# Designing a minibinder against a bacterial iron-sulfur cluster assembly accessory protein

The target is a bacterial iron-sulfur cluster assembly accessory protein, or possibly one domain of it. The site is mostly β-strand, bordered by loops and some helix, and mixes hydrophobic and charged side chains. All structures and binding effects here are predicted by computation, not measured in a laboratory.

Target sequence: MNITLTDDAATRLRTLLENEGEDACIRIRETKIGAACKARIVLVLSIDEREDEDVEEEAGALPFVINSDLVDQYGEAFSVSLDGMKVPVVVAEG

Starting binder, 91 residues: LKLYMNMQIGGEALNLDPDKGKIYRAWVPSSYYKPVNISEEDLERIIDVFERAAKMIKNGEVDEKKMRKYISELKSIASRYPNIEFDAELQ

The two are predicted to dock like this:
Amino acid sequence: MNITLTDDAATRLRTLLENEGEDACIRIRETKIGAACKARIVLVLSIDEREDEDVEEEAGALPFVINSDLVDQYGEAFSVSLDGMKVPVVVAEG
Amino acid sequence: LKLYMNMQIGGEALNLDPDKGKIYRAWVPSSYYKPVNISEEDLERIIDVFERAAKMIKNGEVDEKKMRKYISELKSIASRYPNIEFDAELQ
Repeated sequence: MNITLTDDAATRLRTLLENEGEDACIRIRETKIGAACKARIVLVLSIDEREDEDVEEEAGALPFVINSDLVDQYGEAFSVSLDGMKVPVVVAEG
Repeated sequence: LKLYMNMQIGGEALNLDPDKGKIYRAWVPSSYYKPVNISEEDLERIIDVFERAAKMIKNGEVDEKKMRKYISELKSIASRYPNIEFDAELQ
């Protein structure tokens, strides 16, 4: 797995992890955003613990995890950055 | 029979995994953000229902009445907040 991480996203994510337990990771996951006819399947970031099927990668000294099925679906390359309101976001590159 | 639930509350999305009984909490990208002024009581109730549903799944319970009750309780709360998005399904 290959994580391209912008400096501002690394700083933001490190701050968000400061108050979490030692087991906390940044998870790349599909989730449904919106409801009814406008719902979309979107790649998002969350704080989570490691799971047995995870692929791990360290970027910017931050632990990233993703389910191996998702790597099979989206490839191994992901870009992590902040959006216009400083929310951590992820895009598959591959 | 499996319970799927997903609720967007402001900057977070809560998702109940119907197989693992795990609650995922994710940051909502800003293009999807809708501000919500939810009371602390209603937020605590939503989390409680998600936690009870997760526990039911972890215990291996398949109880359609409980599943429908959880959906109904969350629909009732969501109906008070036009910007909460709630999606649920018995699969």

Each round applies several substitutions to the working design, the best so far, and is compared with it. Residues belong to the binder unless marked as the target's.

## Round 1: Lys20Arg, Tyr24Val, Val28Ala

Lys20 forms a salt bridge with target Glu51. Tyr24 hydrogen-bonds to that glutamate and lies against target Arg27 and Arg29, while Val28 contacts target Ile33. The variant is a far poorer predicted binder, with no reliable pose. Shrinking Tyr24 and Val28 probably removes useful packing.

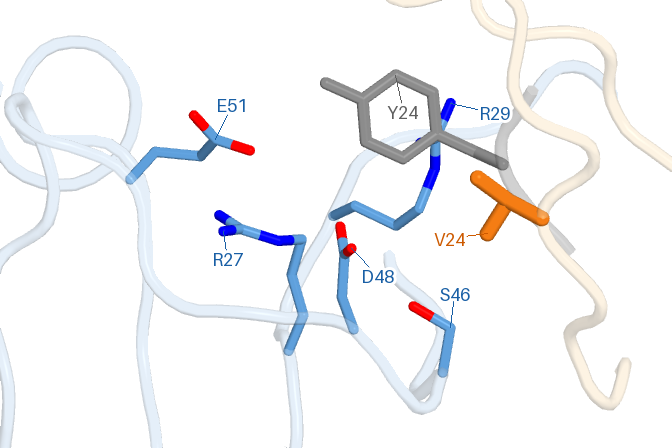
Tyr24Val near target Arg27, Arg29 and Glu51, with the old side chain gray, the new one orange and target residues blue. Here and below, any dashes link polar atoms that lie close in one sampled model; the text counts only contacts that most of the models share.

## Round 2: Tyr4Asp, Asn15Asp, Pro29Lys

Tyr4 grazes target Lys32, Asn15 hydrogen-bonds to target Arg29, and Pro29 rests on target Val44 and Val89. This set is predicted to be damaging, and its placement is uncertain. A charged lysine may suit those valines poorly.

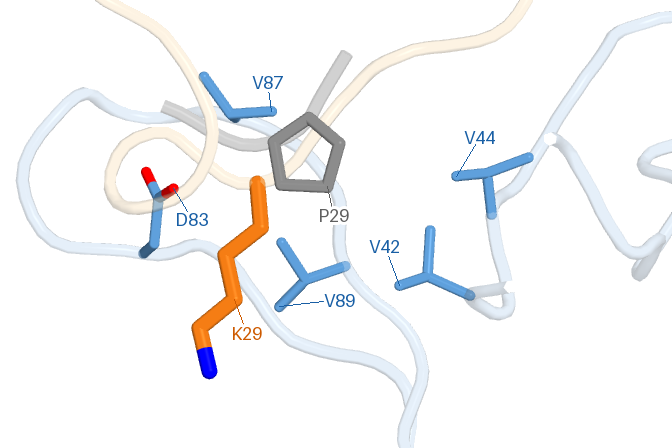
Pro29Lys beside target Val44, Val87 and Val89.

## Round 3: Arg25Lys, Tyr70Phe, Glu85Pro

Arg25 brushes target Ser46 and Ile47, Tyr70 has no stable contact, and Glu85 lies against target Gly34 and Ala35. The variant is predicted to bind more weakly and has no dependable pose. Proline lacks a backbone NH and could disrupt the binder's fourth strand.

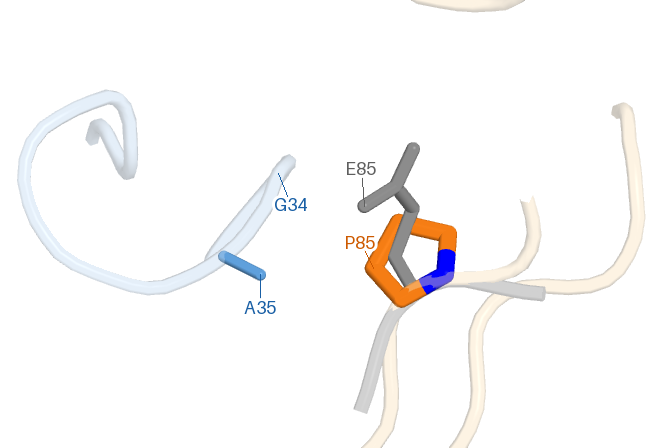
Glu85Pro beside target Gly34 and Ala35.

## Round 4: Tyr4Arg, Tyr24Phe, Pro29Asp, Glu85Lys

The old residues meet the target at Lys32 (Tyr4, lightly), Arg27, Arg29 and Glu51 (Tyr24), Val44 and Val89 (Pro29), and Gly34 and Ala35 (Glu85). Together the substitutions are predicted to be severely damaging. No clear pose emerges, but losing the Tyr24 hydroxyl and putting a charge against the valines are plausible costs.

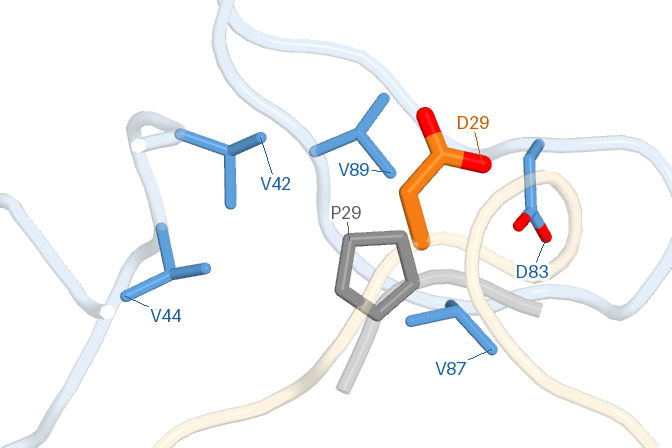
Pro29Asp beside target Val44, Val87 and Val89.

## Round 5: Trp27Leu, Ile57Val, Asn83Gly

Trp27, on the third strand, pairs its backbone with target Leu45 and contacts target Leu13, Leu16, Leu45, Ser46, Ile47 and Pro88. Ile57 and Asn83 make no lasting contact. The result is a better predicted binder, so all three substitutions enter the working design.

Leu27 keeps the backbone pairing and touches target Leu45 and Pro88. Lys22 gains a hydrogen bond to the backbone of target Glu49, and Tyr24 reaches target Asp48. A smaller side chain may let the strand seat better, though the other two substitutions could contribute.

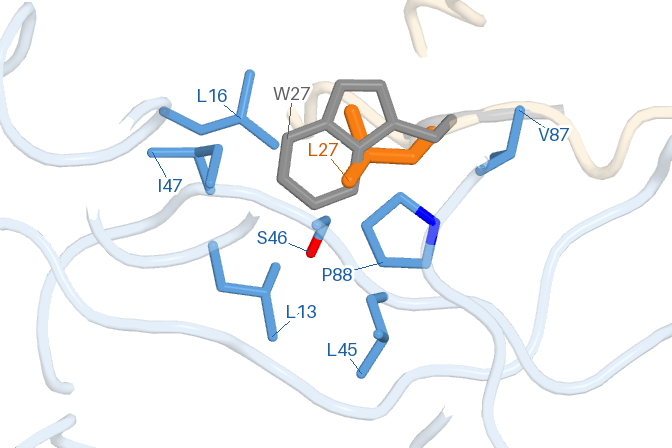
Trp27Leu among target Leu13, Leu16, Leu45 and Pro88.

## Round 6: Asn15Phe, Lys20Arg, Ala26Arg, Ser30Thr

Asn15 bonds to target Arg29 and Lys20 to target Glu51, while Ala26 skims target Thr31 and Val44 to Ser46. Ser30 hydrogen-bonds to target Asp83 and touches target Met85. Much weaker binding is predicted, without a trustworthy pose. Arg26 might be repelled by target Arg29, and threonine might crowd the Ser30 site.

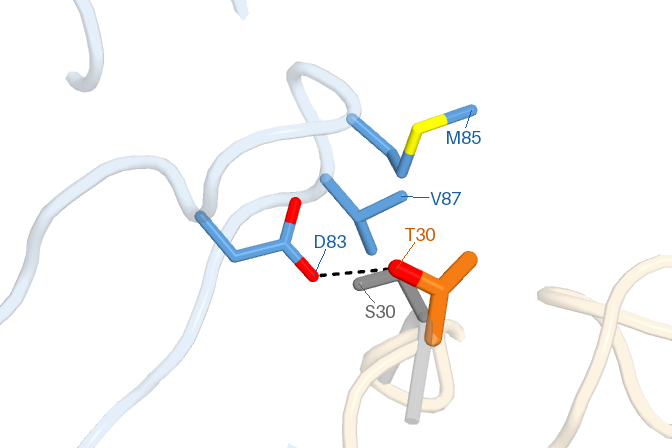
Ser30Thr beside target Asp83 and Met85.

## Round 7: Lys20Leu, Tyr24Ala, Arg25Thr

Lys20 and Tyr24 both bond to target Glu51. In the working design, Arg25 forms a salt bridge with target Glu20 and pairs its backbone with target Ile47. This is a much poorer predicted binder, with no settled placement. Removing these partners of the target's glutamates at once is a likely cause.

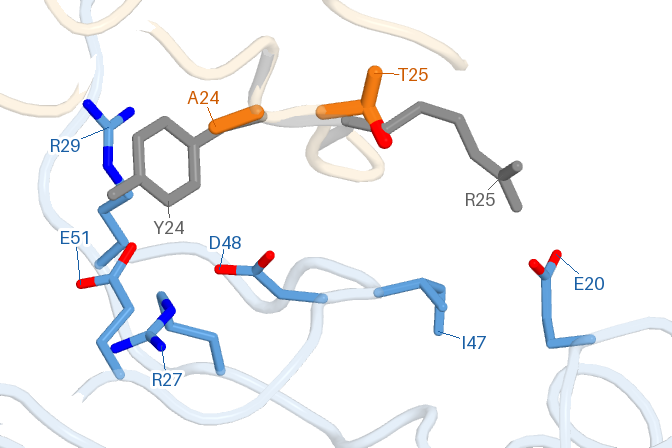
Arg25Thr and Tyr24Ala, laid onto the earlier design's pose, near target Glu20, Arg29 and Glu51.

## Round 8: Ala26Phe, Leu27Trp, Tyr32Gly

Ala26 makes only glancing contacts, Leu27 sits on target Leu45 and Pro88, and Tyr32 covers target Ile33 and Val42. The combination is predicted to be highly damaging.

Phe26 meets target Thr31, Val44 and Ser46, and Trp27 reaches target Leu13 and Leu16 again. However, Gly32 loses contact, and the hydrogen bonds from Asn6, Asn15 and Lys22 disappear. The added bulk apparently cannot make up for those losses, and may cause some.

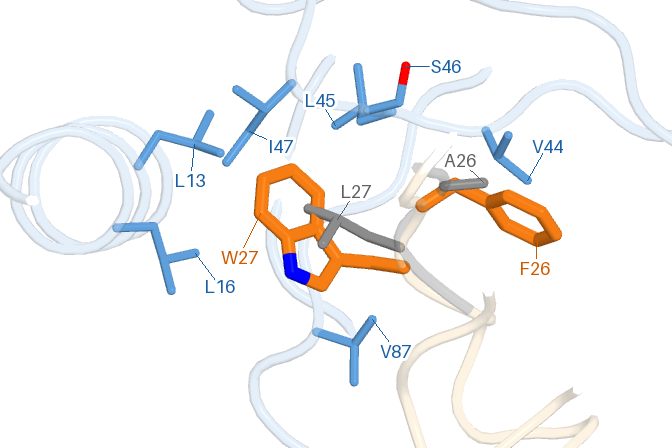
Leu27Trp and Ala26Phe near target Leu13, Leu16, Val44 and Leu45.

## Round 9: Lys22Tyr, Arg25Tyr, Leu27Phe

Lys22 forms salt bridges with target Asp48 and Glu51, Arg25 forms one with target Glu20, and Leu27 contacts target Leu45 and Pro88. The variant is predicted to bind more weakly. Phe27 keeps the backbone pairing and reaches target Leu16, but both tyrosines only graze the surface. The lost charge pairs probably matter.

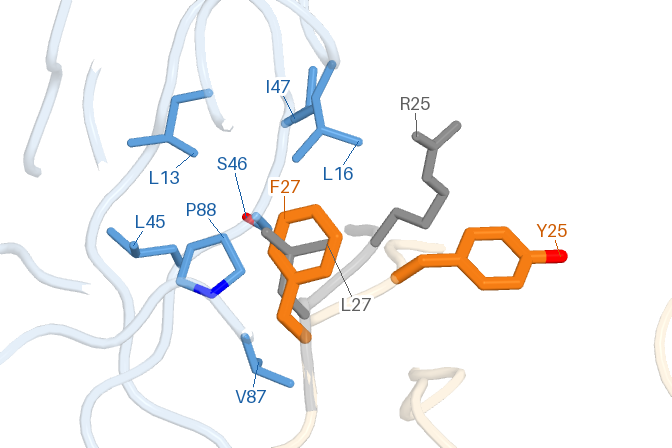
Leu27Phe and Arg25Tyr near target Leu16, Leu45 and Ile47.

## Round 10: Tyr24Arg, Pro29Met, Glu85Val

Tyr24 spans target Arg27, Arg29, Asp48 and Glu51, Pro29 sits on the target's valines, and Glu85 touches target Ala35. A far poorer predicted binder results, and its pose is unresolved. Arg24 would face like charges, while methionine lacks proline's rigidity.

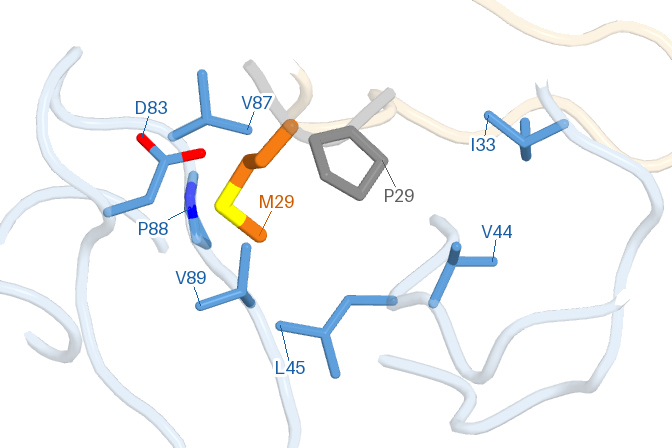
Pro29Met, laid onto the earlier design's pose, near target Val44 and Val89.

## Round 11: Asn6Tyr, Lys20Ser, Glu85Phe

Asn6 hydrogen-bonds to the backbone of target Lys32, Lys20 pairs with target Glu51, and Glu85 meets target Ala35. These substitutions are predicted to be very damaging and leave the pose in doubt. Two aromatic rings may be too bulky so close to the target's backbone.

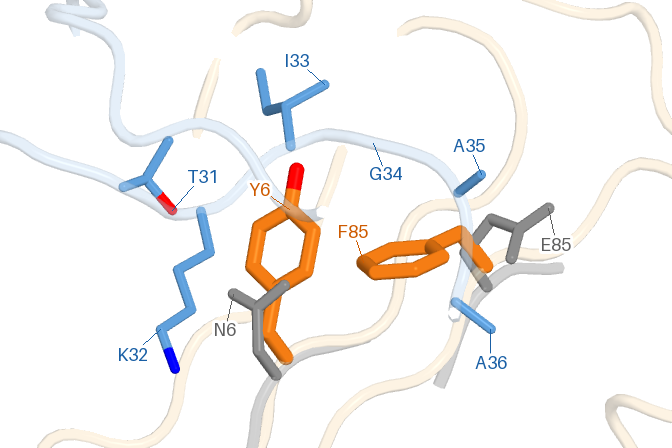
Glu85Phe and Asn6Tyr near target Lys32, Gly34 and Ala35.

## Round 12: Lys22Trp, Arg25Asn, Glu85Val

Lys22 and Arg25 pair with target Asp48, Glu51 and Glu20, and Glu85 lies against target Ala35. The variant is predicted to bind far more weakly, with no credible placement. As in round 9, both positive charges go, which may explain the loss.

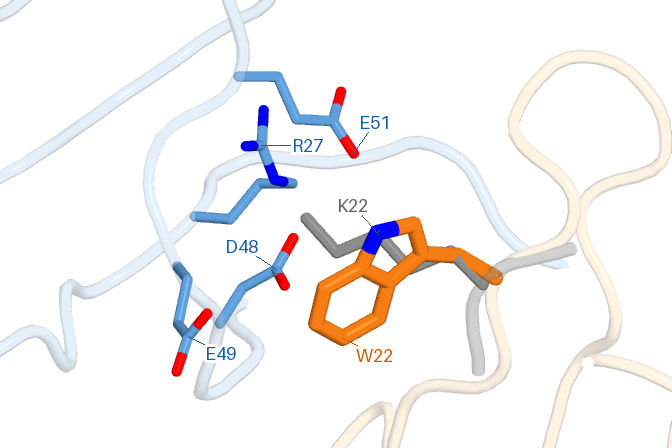
Lys22Trp, laid onto the earlier design's pose, near target Asp48, Glu49 and Glu51.

## Round 13: Lys22Tyr, Pro29Ala, Glu85Asn

Lys22 faces the target's acidic patch, Pro29 its Val44 and Val89, and Glu85 its Ala35. The prediction is a much poorer binder with an uncertain pose. Alanine is small and uncharged, so the proline ring itself may matter, although Lys22 is lost too.

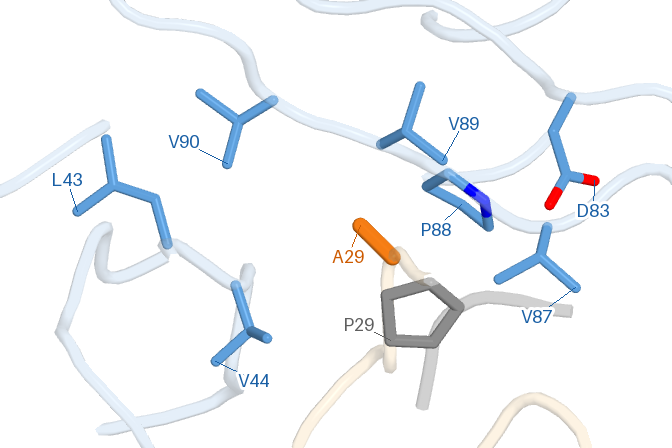
Pro29Ala near target Val44, Pro88 and Val89.

## Round 14: Lys22Gln, Arg25Gln, Ala26Gly

Lys22 and Arg25 supply salt bridges, while Ala26 lightly touches the target's strands. This trio is predicted to be strongly damaging, and no firm pose is found. Glutamine is long and polar but uncharged, and glycine may loosen the binder's strand.

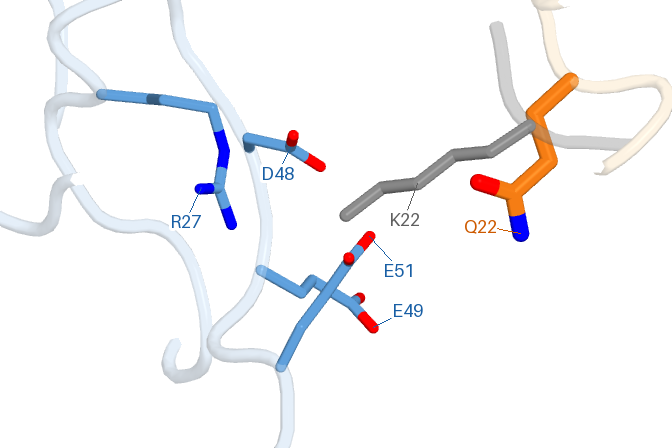
Lys22Gln near target Asp48, Glu49 and Glu51.

## Round 15: Asn15His, Arg25Gln, Leu27Phe, Pro29Val

Asn15 bonds to target Arg29 and Arg25 to target Glu20. Leu27 and Pro29 cover target Leu45, Pro88, Val44 and Val89. Binding is predicted to be far weaker, and the placement is unreliable. Altering three positions along the segment that pairs with the target may disturb its fit.

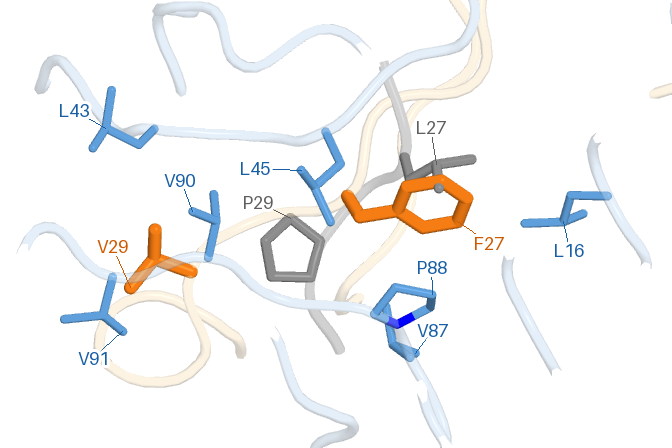
Leu27Phe and Pro29Val near target Leu16, Leu45 and Pro88.

## Round 16: Gly11Asn, Asn15Val, Ser76Ala, Glu85Ile

Gly11 and Ser76 have no consistent contact, Asn15 hydrogen-bonds to target Arg29, and Glu85 touches target Ala35. The set is predicted to be advantageous, and all four substitutions join the working design.

Ile85 lies against target Gly34 and Ala35, Asn11 brushes target Val87, and Val15 skims target Thr31. Tyr24 gains a hydrogen bond to target Thr31 and Tyr33 reaches target Met85, while Lys22 loses its salt bridge to target Asp48. Valine and isoleucine favor strands and may steady the sheet. Still, Val85 appears in two poorer variants, so the accompanying substitutions probably matter.

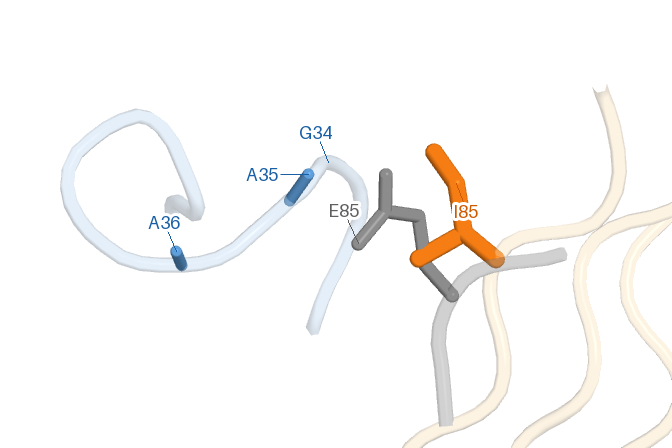
Glu85Ile beside target Gly34, Ala35 and Ala36.

## Round 17: Ala26Gln, Ser30Phe, Tyr32Glu

Ala26 now contacts target Thr31, Ser30 bonds to target Asp83, and Tyr32 covers target Ile33, Gly34 and Val42. This variant is a far poorer predicted binder and lacks a convincing pose. Phenylalanine cannot replace serine's side-chain hydrogen bond, and glutamate is probably a poor match for the nonpolar patch.

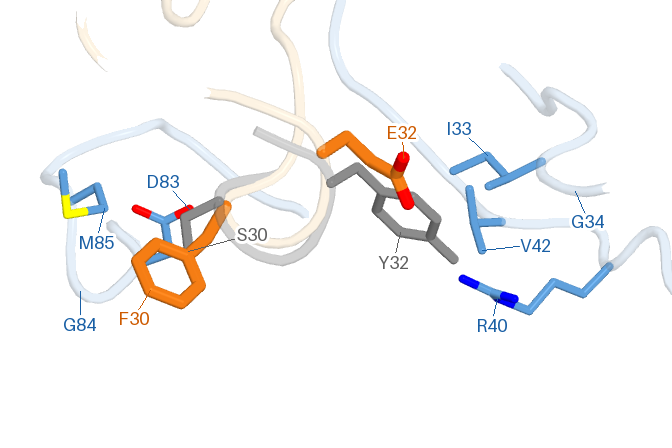
Tyr32Glu and Ser30Phe near target Ile33, Val42, Asp83 and Met85.

## Round 18: Asn11Gln, Lys20Asp, Ala26Glu

Asn11 grazes target Val87, Lys20 pairs with target Glu51, and Ala26 touches target Thr31. The substitutions are predicted to be tolerated, with essentially no change, so the working design stays as it is.

Gln11 settles against target Val87, Glu26 hydrogen-bonds to target Thr31, and both Glu26 and Asp17 form salt bridges with target Arg29. Meanwhile Asp20 loses contact, and the hydrogen bonds from Gln8 and Tyr24 disappear. Gains and losses seem to cancel.

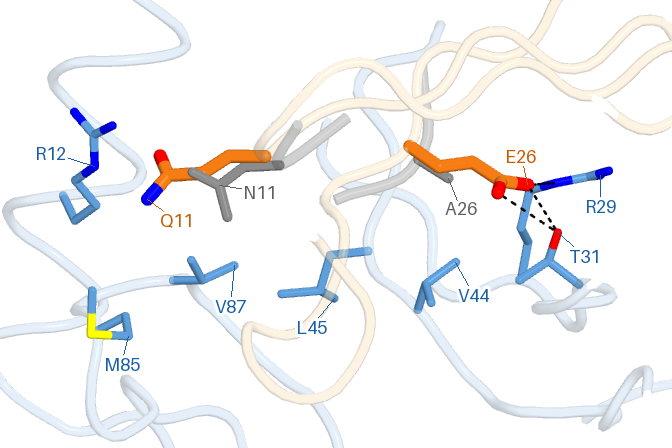
Ala26Glu and Asn11Gln near target Arg29, Thr31, Val44 and Val87.

## Round 19: Tyr33Ser, Asp48Ser, Lys69Gln

Tyr33 rests on target Met85, while Asp48 and Lys69, in the binder's helices, make no stable contact. The variant is predicted to bind more tightly and becomes the working design. None of the new side chains holds a contact. Lys20 now also lies against target Glu51, whereas Lys22 loses its salt bridge there. The contacts do not explain the gain.

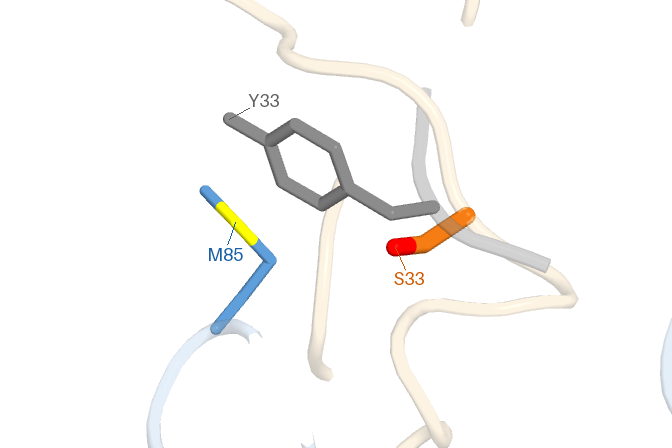
Tyr33Ser beside target Met85.

## The final design

The best design overall combines the substitutions from rounds 5, 16 and 19. It is a far better predicted binder than the start, and its interface is modelled with confidence.

Final sequence: LKLYMNMQIGNEALVLDPDKGKIYRALVPSSYSKPVNISEEDLERIISVFERAAKMVKNGEVDEKKMRQYISELKAIASRYPGIIFDAELQ

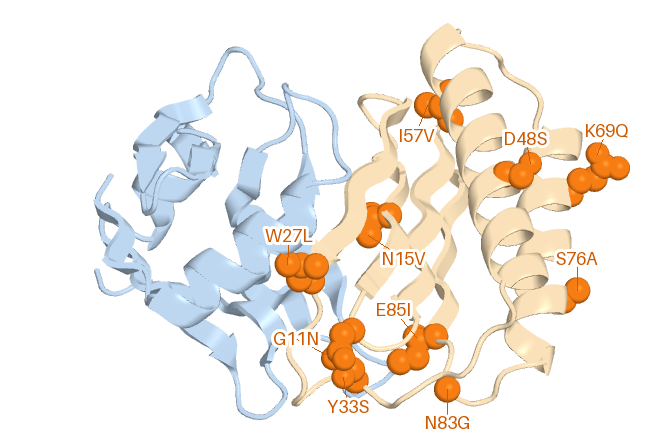
The final complex, with the target pale blue, the binder pale orange and side chains that differ from the start as orange spheres.

## What this target wants from a binder

The predictions favor a strand that pairs with the target's backbone, through Arg25 to target Ile47 and Leu27 to target Leu45. Position 25 suits arginine, which reaches target Glu20, and position 27 suits a medium aliphatic side chain against target Leu16, Leu45 and Pro88. Tyr24 offers a ring to target Arg29 and a hydroxyl to target Thr31.

In the following loop, the favored residues are Val28 and Tyr32 around target Ile33, Pro29 on target Val44 and Val89, and a small hydroxyl, Ser30, at target Asp83. Nearby, Asn6 and Gln8 hydrogen-bond to the target's backbone, Ile85 covers target Gly34 and Ala35, and Asp87 pairs with target Lys32. Lys20 pairs with target Glu51, though that bridge can be traded for other contacts.

The predictions argue against replacing Tyr24, Arg25, Pro29, Ser30 or Tyr32, and against aromatics at 27. Replacing Lys22 also fares poorly, even though its salt bridges are absent from the final model. Because substitutions always come in groups, each of these preferences remains an inference.